The target is a DUF2958 domain-containing protein.

Target sequence: MQLITDEIRRQLPPLYTTENTSDPVAWVKYFTPDSSWTWYAAEFDGQDTFFGLVQGLEEELGYFSLAELQQARGPSGLPIERDLHFQPTPLSQLRQRIRT

Starting antibody Fv, VH then VL: VH: EVQLQESGPSLVKPSQTLSLTCSVTGDSIRRSNSSWIRKFPGNKLEYMGYISLRGRTFYHPSLKSRISITRDTSKNQYYLQLNSVTTEDTATYYCASNMQRVWGAGTTVTVSS VL: DIVLTQSPATLSVTPGDSVSLSCRASQSVGFFLHWYQQKSHESPRLLIKYASASLSGIPSRFSGSGSGTDFTLSINSVETEDFGMYFCQQSAAAPRTFGGGTKLEIK

Computed backbone of the complex, before any changes:
């Protein structure tokens, strides 16, 4: 599965576009199919670096790498996938999506 | 290019409060979590805690009663306070950002009478 | 707390040797295991993220493998600049923890 497509490149604004926005929109969701980690991307530099929200053990804003996600494998050897059904969503609405 | 620099006293007496500042240049502390890590004599590393943009903190359970991590976004700095220090708090203190991809140079703090 | 046990504690090698450093977790951390290098008088440097993901600016002679509880950092053809401490760190369970380190030194 491709993590980045031409459509996603068009949707994701450049880095720092949302730096003055109180509630940035996530356009893309990546996830581990064999664990509970999720990456929501709000900005992309066109090459490798995303800005967004990472939900795993803790919830963190920051930068993460396309190349790192493409290389990572979960506990059962499964690659990270892109959620094909994800709709653009403000980051504030995603904070409560932690497994219960 | 993002740079972090720790500053504060190199010597603190037992029972006092250790206060350190992390100054960040090249990016806003509004865009990533900021954390503190320390290295004891003998090369043991301890993740002390972090503060997020929205003020949420996580502290190592062994430090929770004594630690405070705060920030001032207008100065692009974050701060560590550690109360009631003992000689066992002697360590090199690092601030780190961007999920520990960027580290400050570290500052060595000795707790001694 | 998840305990990370690194072995060997010290590894003495000649430049040009290929080496493997071990990190074993007391319970599964999935792929949330990261490797750092720390040379004398320097801050830690992230080498490998998510057990095996290569990072920009890190020499290709460094590679990581493993998942769950058993992890390996490999250095193919050690160079003189590689001597120093190597730490693993897990981010799967709170509190985040580091291994005790492996010292890579010249034979």
């Amino acid at each position: 599965m491709q993590l980045i497509t031409d459509e996603i490149r068009r949707q994701l604004p450049p880095l720092y576009t949302t730096e003055n926005t109180s509630d940035p929109v996530a356009w893309v969701k990546y996830f581990t199919p064999d664990s509970s980690w999720t990456w929501y991307a709000a900005e992309f530099d066109g090459q490798d670096t995303f800005f967004g929200l990472v939900q795993g053990l803790e919830e963190e804003l920051g930068y993460f790498s396309l190349a790192e996600l493409q290389q990572a494998r979960g506990p059962s050897g499964l690659p990270i996938e892109r959620d094909l059904h994800f709709q653009p969503t403000p980051l504030s609405q995603l904070r409560q999506r932690i497994r219960t | 290019e993002v740079q972090l620099q720790e500053s504060g006293p190199s010597l603190v007496k037992p029972s006092q409060t250790l206060s350190l500042t992390c100054s960040v240049t090249g990016d806003s502390i509004r865009r990533s979590n900021s954390s503190w890590i320390r290295k004891f004599p003998g090369n043991k590393l301890e993740y002390m805690g972090y503060i997020s943009l929205r003020g949420r903190t996580f502290y190592h359970p062994s430090l929770k009663s004594r630690i405070s991590i705060t920030r001032d976004t207008s100065k692009n700095q974050y701060y560590l306070q550690l109360n009631s220090v003992t000689t066992e708090d002697t360590a090199t203190y690092y601030c780190a950002s961007n999920m520990q991809r960027v580290w400050g140079a570290g500052t060595t703090v000795t707790v001694s009478s | 707390d998840i305990v990370l046990t690194q072995s060997p504690a010290t590894l003495s090698v000649t430049p040009g040797d290929s080496v493997s450093l071990s990190c074993r977790a007391s319970q599964s951390v999935g792929f949330f295991l990261h490797w750092y290098q720390q040379k004398s008088h320097e801050s830690p440097r992230l080498l490998i993220k998510y057990a095996s993901a290569s990072l920009s600016g890190i020499p290709s002679r460094f590679s990581g493998s493993g998942s769950g509880t058993d992890f390996t950092l490999s250095i193919n053809s050690v160079e003189t600049e590689d001597f120093g401490m190597y730490f693993c760190q897990q981010s799967a369970a709170a509190p985040r923890t580091f291994g005790g380190g492996t010292k890579l030194e010249i034979k």

Every structure and every change in binding described here is computed by a model; none is measured. Residues are numbered sequentially along each chain, H: marks the heavy chain and L: the light chain, and target residues are always called such.

As a result of H:p.Phe58Ser, predicted affinity increases. The position lies in CDR-H2, where H:Phe58 makes only marginal contact with target Glu58. In its place, H:Ser58 forms a hydrogen bond to that glutamate. A small hydroxyl side chain probably suits a carboxylate better than a greasy ring does. The substitution is carried forward, and this mutant becomes the parent.

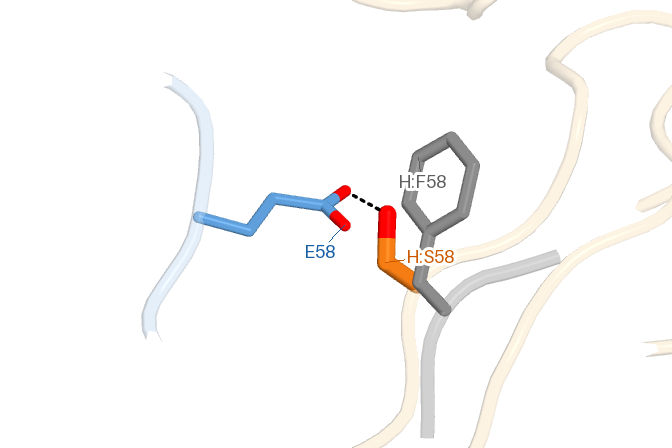
Close-up of H:p.Phe58Ser beside target Glu58, with the old side chain in gray, the new one in orange and the target in blue. Throughout, dashed lines are the polar contacts of just the one model drawn; some don't hold up in repeat predictions, and the text doesn't count them.

H:p.Ser58Thr/L:p.Ala53Pro is predicted to weaken binding to the target. In CDR-H2, H:Thr58 still lies against target Glu58 but no longer hydrogen-bonds to it. In CDR-L2, L:Ala53 rests on target Glu68, whereas L:Pro53 shifts to target Gln71. Two backbone hydrogen bonds also disappear: H:Asn33 to target Leu61 and L:Ser54 to target Gln71. The lost hydrogen bonds plausibly account for the decline, but the two substitutions cannot be separated. The parent is unchanged.

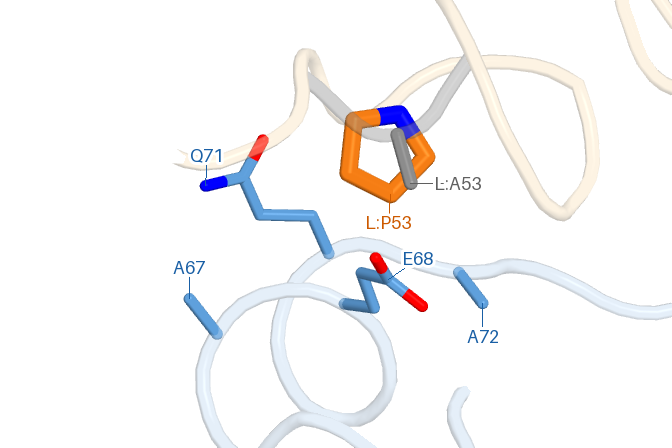
Close-up of L:p.Ala53Pro with target Ala67, Glu68, Gln71 and Ala72.

If L:p.Ala92Leu goes ahead, the parent is predicted to remain the better binder of the target. This CDR-L3 residue sits at the edge of the interface, with L:Ala92 only grazing target Leu57. L:Leu92 is larger and reaches target Trp37 as well, yet both contacts stay marginal. The added bulk may cost more than it earns, although the contacts themselves do not show why. The parent is retained.

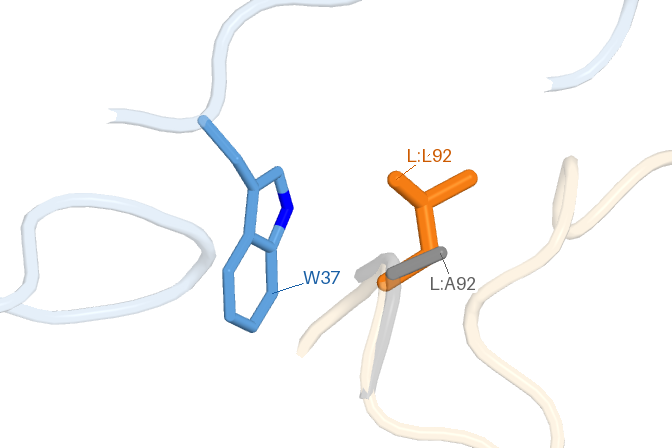
Close-up of L:p.Ala92Leu with target Trp37.

As a result of H:p.Asn33Leu/L:p.Phe32Tyr/L:p.Ser52Asp, predicted affinity decreases sharply. In the parent, the side chain of H:Asn33 in CDR-H1 hydrogen-bonds to the backbone of target Glu59, the residue packs against target Glu60, and its backbone pairs with that of target Leu61. L:Phe32 in CDR-L1 covers target Trp37, while L:Ser52 in CDR-L2 scarcely meets target Gln71. The model cannot place this mutant reliably, so its new contacts are unknown. Leucine cannot replace the side-chain hydrogen bond of asparagine, which may contribute, but the three substitutions are not resolved. None is kept.

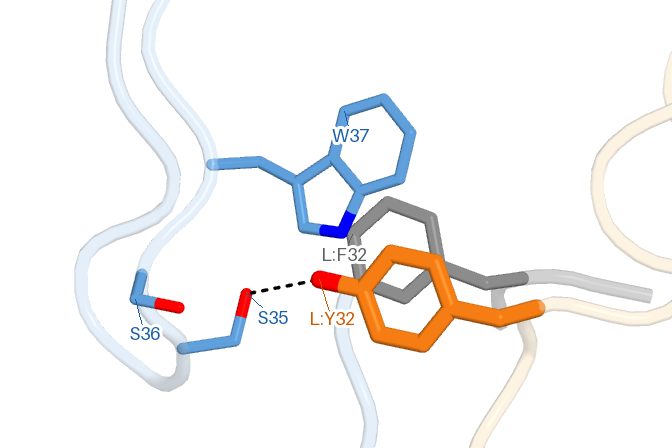
Close-up of L:p.Phe32Tyr with target Ser35, Ser36 and Trp37.

H:p.Arg31Thr/L:p.Phe32Leu/L:p.Ala53Phe is predicted to weaken binding to the target severely. H:Arg31, in CDR-H1, forms a salt bridge with target Glu43, hydrogen-bonds to target Tyr63 and lies against target Tyr16, Phe51 and Tyr63. L:Phe32 covers target Trp37, and L:Ala53 touches target Glu68. Again the model offers no dependable placement for the mutant. Threonine carries no charge to pair with target Glu43, a likely part of the loss, though the other two substitutions may share in it. The parent stands.

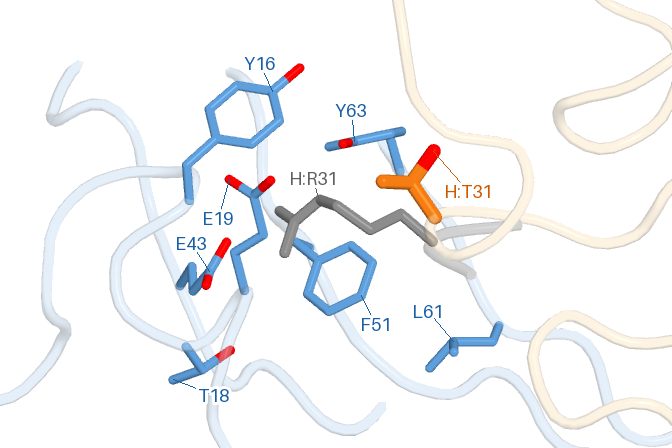
Close-up of H:p.Arg31Thr, the mutant laid onto the earlier design's pose, with target Tyr16, Thr18, Glu19, Glu43, Phe51, Leu61 and Tyr63.

If H:p.Asn98Arg/L:p.Gly30Leu goes ahead, the parent is expected to remain the better binder of the target. In CDR-H3, H:Asn98 packs on target Tyr63 and its side chain hydrogen-bonds to that residue's backbone. H:Arg98 keeps the packing but exchanges the hydrogen bond for one to target Tyr16. In CDR-L1, L:Leu30 packs on target Pro75, which L:Gly30 hardly meets. The arginine may be too large for a site that asparagine fills neatly, but the pair does not show which substitution does the harm. Neither is adopted.

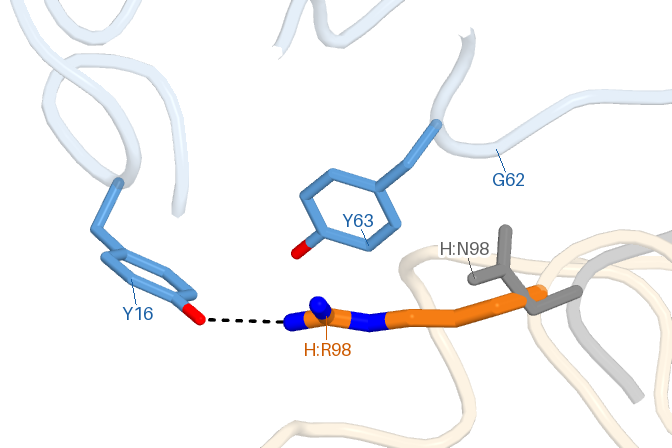
Close-up of H:p.Asn98Arg with target Tyr16, Gly62 and Tyr63.

As a result of H:p.Leu53Tyr, predicted affinity increases. In CDR-H2, H:Leu53 contacts only target Leu61. H:Tyr53 spreads over target Leu53, Glu59, Glu60 and Leu61 and adds a hydrogen bond to target Glu59. Tyrosine seems well suited to this mixed surface because its ring can cover leucines while its hydroxyl meets a carboxylate. The substitution joins H:Ser58 in the new parent.

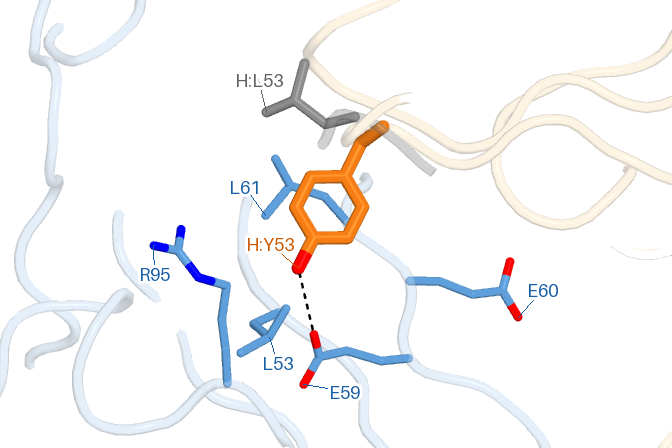
Close-up of H:p.Leu53Tyr with target Leu53, Glu59, Glu60, Leu61 and Arg95.

H:p.Arg101Lys/L:p.Phe31Thr/L:p.Tyr50Leu is predicted to weaken binding to the target. In CDR-H3, H:Arg101 forms a salt bridge with target Glu68, while H:Lys101 holds no steady contact. In CDR-L1, L:Phe31 packs across target Thr32, Ala72, Arg73 and Gly74; L:Thr31 keeps only target Arg73, gaining hydrogen bonds to its backbone. In CDR-L2, L:Tyr50 leaves target Trp39 and Ala72, and L:Leu50 moves to target Glu68. New hydrogen bonds from H:Asn98 to target Glu58 and from L:Ser28 to target Pro75 do not compensate, perhaps because two aromatic surfaces and a salt bridge are gone. The individual contributions remain unknown, and the parent is unchanged.

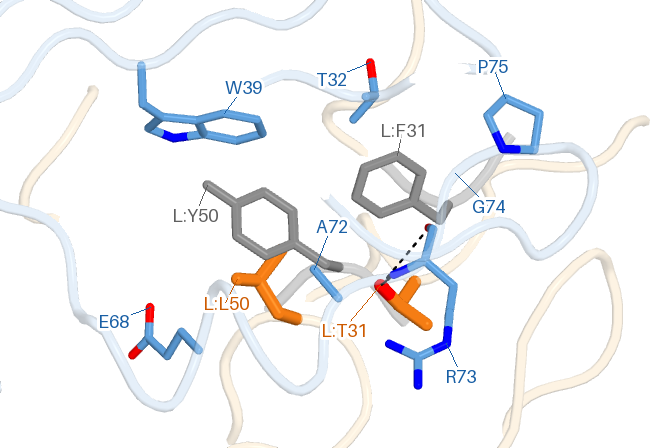
Close-up of L:p.Phe31Thr and L:p.Tyr50Leu with target Thr32, Trp39, Glu68, Ala72, Arg73, Gly74 and Pro75.

If H:p.Arg31Lys goes ahead, the parent is predicted to remain the better binder of the target. H:Lys31 still packs on target Glu19 and Phe51 and keeps a backbone hydrogen bond with target Gly62. It loses the salt bridge with target Glu43, the hydrogen bond to target Tyr63 and the contact with target Tyr16. Since lysine is also positive, charge alone appears insufficient here; the broader guanidinium group of arginine probably matters. H:Arg31 stays.

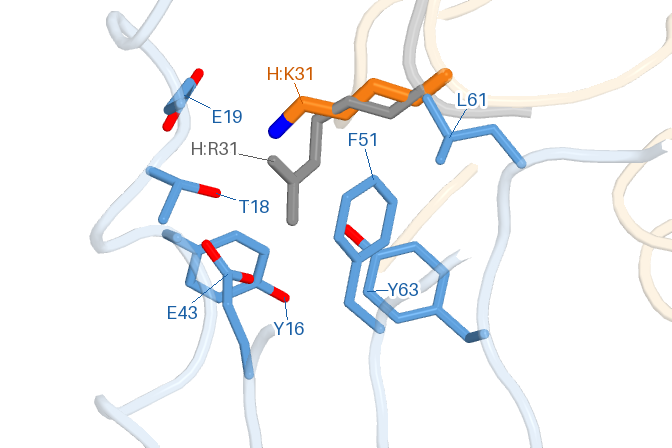
Close-up of H:p.Arg31Lys with target Tyr16, Thr18, Glu19, Glu43, Phe51, Leu61 and Tyr63.

As a result of L:p.Ala53Asp, predicted affinity decreases. L:Ala53 sits on target Glu68 and Gln71. L:Asp53 keeps both neighbors, adds target Ala72 and hydrogen-bonds to that residue's backbone, yet L:Tyr50 loses its packing on target Trp39. Placing a second negative charge beside target Glu68 is a plausible penalty that the extra hydrogen bond does not repay. The parent keeps its alanine.

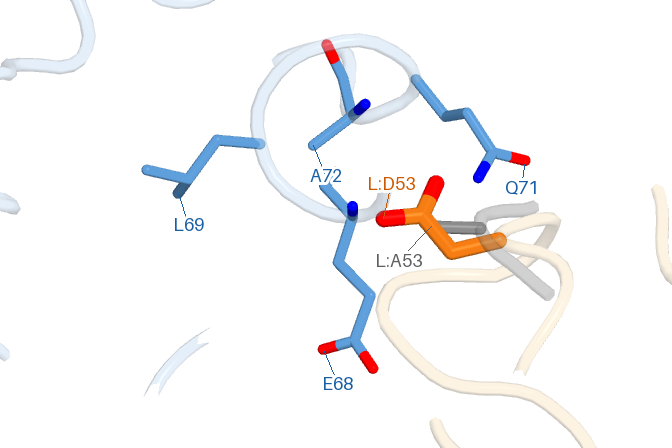
Close-up of L:p.Ala53Asp with target Glu68, Leu69, Gln71 and Ala72.

L:p.Gly30Asp/L:p.Ser91Asp is predicted to strengthen binding to the target. L:Gly30 in CDR-L1 merely brushes target Pro75, whereas L:Asp30 packs on it and hydrogen-bonds to target Ser35. L:Ser91 in CDR-L3 has only fringe contact with target Trp37 and Leu57, whereas L:Asp91 packs on the tryptophan. L:Tyr50 also gains target Trp37, while L:Phe31 loses target Ala72. The new polar contact with target Ser35 may help, but the gain belongs to the pair. Both substitutions enter the parent.

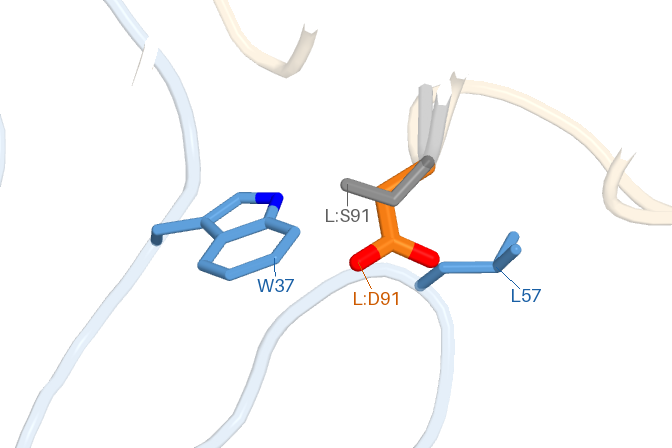
Close-up of L:p.Ser91Asp with target Trp37 and Leu57.

If H:p.Asp27Gly/H:p.Arg31Gly/L:p.Phe32Leu goes ahead, the parent is predicted to remain the better binder of the target by a large margin. In CDR-H1, H:Asp27 packs on and hydrogen-bonds to target Tyr63; H:Gly27 does neither. H:Gly31 drops the salt bridge with target Glu43 and the hydrogen bond to target Tyr63, leaving only faint contacts. L:Leu32 still packs on target Trp37. Glycine has no side chain with which to make the lost polar contacts, the likeliest source of the loss, though the share of each substitution is unknown. All three are dropped.

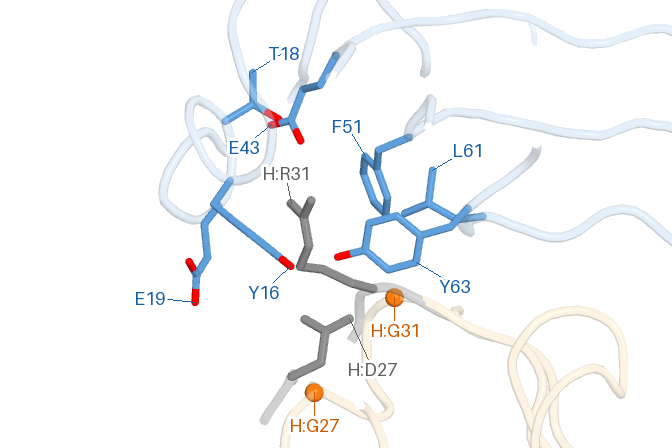
Close-up of H:p.Arg31Gly and H:p.Asp27Gly with target Tyr16, Thr18, Glu19, Glu43, Phe51, Leu61 and Tyr63.

As a result of L:p.Ala53Lys, predicted affinity decreases sharply. L:Lys53 remains against target Gln71 but leaves target Glu68, and the backbone hydrogen bond from L:Ser54 to target Gln71 is lost. An opposite charge near target Glu68 might look favorable, yet no salt bridge forms. The long side chain probably disturbs a close-fitting stretch of CDR-L2. The parent is retained.

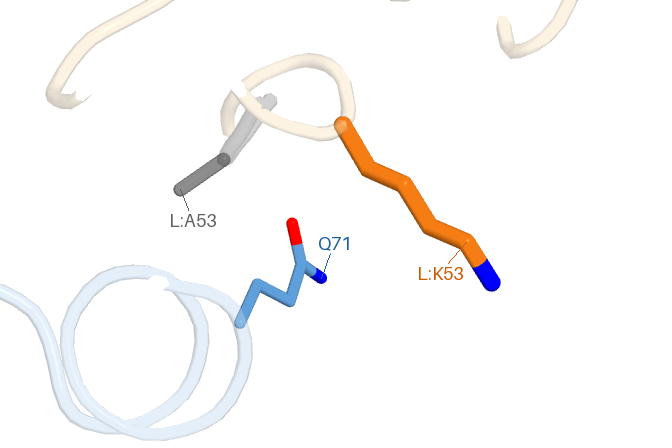
Close-up of L:p.Ala53Lys with target Gln71, the old binder laid onto the new pose.

H:p.Ser32Gln/H:p.Asn98Ser is predicted to leave binding to the target essentially unchanged. In CDR-H1, H:Ser32 lies at the fringe of target Leu61 and Gly62, while H:Gln32 packs on target Tyr63. In CDR-H3, H:Ser98 loses both the packing on target Tyr63 and the hydrogen bond to its backbone. One contact with this tyrosine may offset the other, but the pair cannot confirm it. Neither substitution is carried forward.

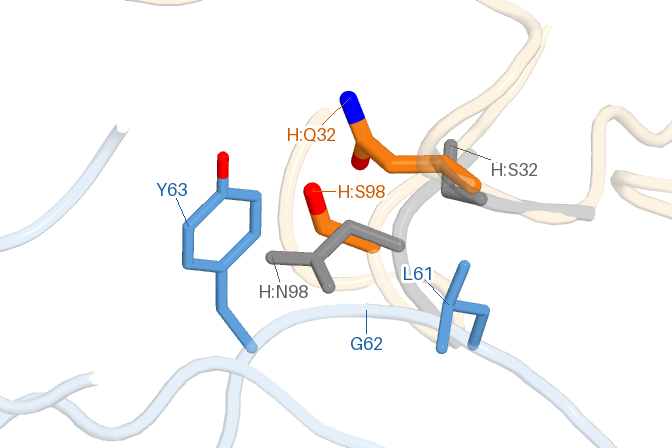
Close-up of H:p.Asn98Ser and H:p.Ser32Gln with target Leu61, Gly62 and Tyr63.

If L:p.Phe32Trp/L:p.Ala94Val goes ahead, the parent is expected to be matched as a binder of the target. L:Trp32 extends the packing on target Trp37 to target Thr32 and Trp39 and hydrogen-bonds to target Ser35. In CDR-L3, L:Val94 packs on target Leu57, which L:Ala94 only skims. These added contacts bring no predicted gain, and the contacts do not explain why. The parent is unchanged.

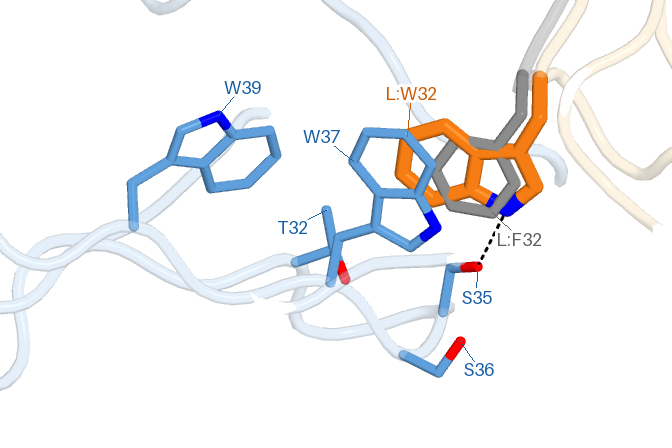
Close-up of L:p.Phe32Trp with target Thr32, Ser35, Ser36, Trp37 and Trp39.

As a result of H:p.Ser32Gln/H:p.Tyr50Asn/L:p.Ser54Arg, predicted affinity increases. H:Gln32 packs on target Tyr63. In CDR-H2, H:Asn50 gives up the packing of H:Tyr50 on target Glu58 but keeps a hydrogen bond to it. In CDR-L2, L:Arg54 preserves the backbone hydrogen bond to target Gln71, and its side chain shows no notable contact. Elsewhere, H:Asn33 gains hydrogen bonds to target Leu61 and H:Ser58 regains one to target Glu58. This richer polar network may underlie the improvement, which cannot be assigned to any one substitution. All three join the parent.

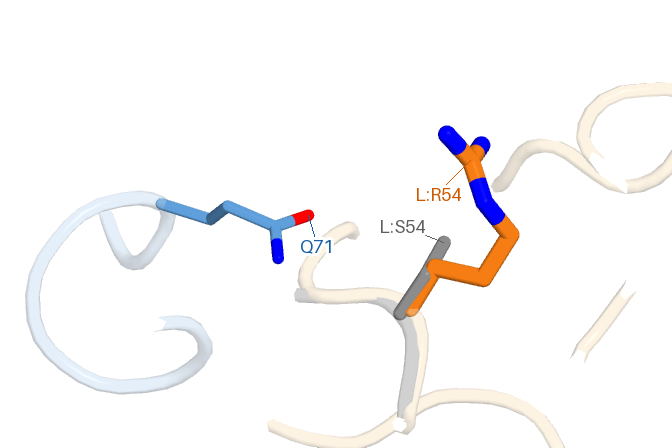
Close-up of L:p.Ser54Arg with target Gln71.

H:p.Asn98Pro/H:p.Arg101Leu/L:p.Arg96Lys is predicted to weaken binding to the target severely. H:Pro98 loses the contacts with target Tyr63. H:Leu101 loses the salt bridge with target Glu68 and the hydrogen bond to the backbone of target Tyr63. In CDR-L3, L:Lys96 still packs on target Leu57 but no longer bridges to target Glu58 and Glu60. H:Gln32 and H:Asn33 also lose contacts, and a new salt bridge from H:Arg54 to target Glu59 does not make up the deficit. Losing several charge pairs at once is a likely cause, though the substitutions are not separated. The parent stands.

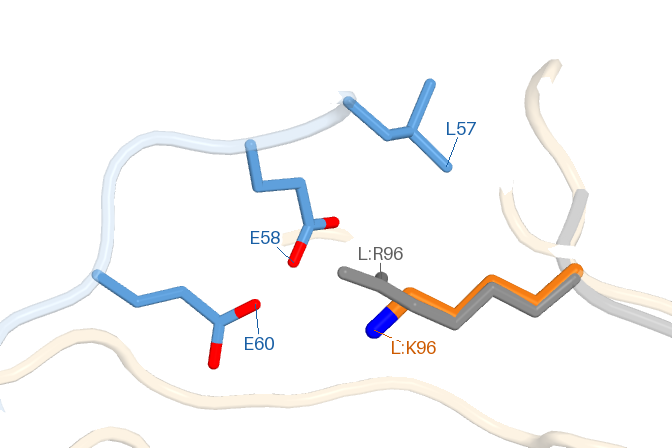
Close-up of L:p.Arg96Lys with target Leu57, Glu58 and Glu60.

If H:p.Arg30Ser goes ahead, the parent is predicted to be matched as a binder of the target. In CDR-H1, both H:Arg30 and H:Ser30 make no more than slight contact with target Leu61. With so little interaction to lose, the side chain probably matters little here. The substitution is not adopted.

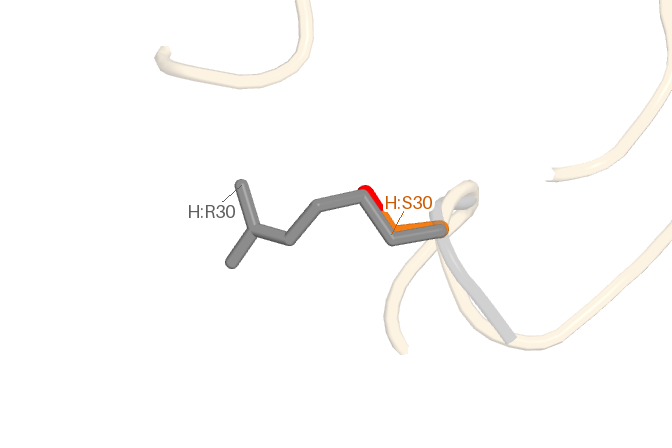
Close-up of H:p.Arg30Ser, with no target residue close enough to be drawn.

The best design overall is therefore the parent carrying H:p.Tyr50Asn, H:p.Leu53Tyr, H:p.Phe58Ser, H:p.Ser32Gln, L:p.Gly30Asp, L:p.Ser54Arg and L:p.Ser91Asp. It is predicted to bind far better than the starting antibody.

Final antibody Fv, VH then VL: VH: EVQLQESGPSLVKPSQTLSLTCSVTGDSIRRQNSSWIRKFPGNKLEYMGNISYRGRTSYHPSLKSRISITRDTSKNQYYLQLNSVTTEDTATYYCASNMQRVWGAGTTVTVSS VL: DIVLTQSPATLSVTPGDSVSLSCRASQSVDFFLHWYQQKSHESPRLLIKYASARLSGIPSRFSGSGSGTDFTLSINSVETEDFGMYFCQQDAAAPRTFGGGTKLEIK

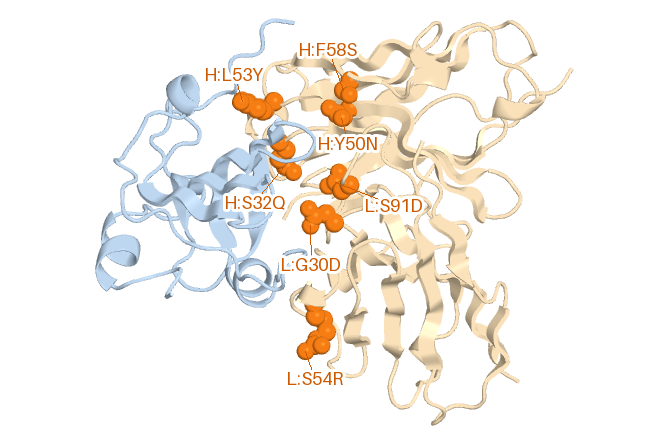
The whole final complex, with the target in pale blue, the binder in pale orange and the side chains that differ from the start as orange spheres.

The predictions favor a binder that answers this target's acidic surface with precisely placed polar groups and its aromatic patches with rings. H:Arg31 has the clearest case for arginine, since lysine alone is worse at that position. H:Arg101 and L:Arg96 also pair with target glutamates, and replacing them accompanies losses, but always alongside other substitutions. In CDR-H2, a tyrosine at H:53 and a small hydroxyl residue at H:58 are each favored on their own evidence, with serine the safer choice over threonine. H:Asn33 appears valuable for its hydrogen bonds along target Glu59 to Leu61, although its replacement is tested only in company.

On the light chain, L:53 favors small, uncharged alanine: aspartate and lysine each do worse alone, and proline and phenylalanine appear only in losing combinations. L:Phe32 is best left aromatic, as tryptophan is tolerated within a pair, while leucine and tyrosine occur only in poor combinations. Aspartates at L:30 and L:91 are favored together, as are H:Gln32, H:Asn50 and L:Arg54, without proof that each helps. What to avoid is trading arginine for lysine on the assumption that charge suffices, crowding L:53 or L:92, and counting added contacts as added affinity.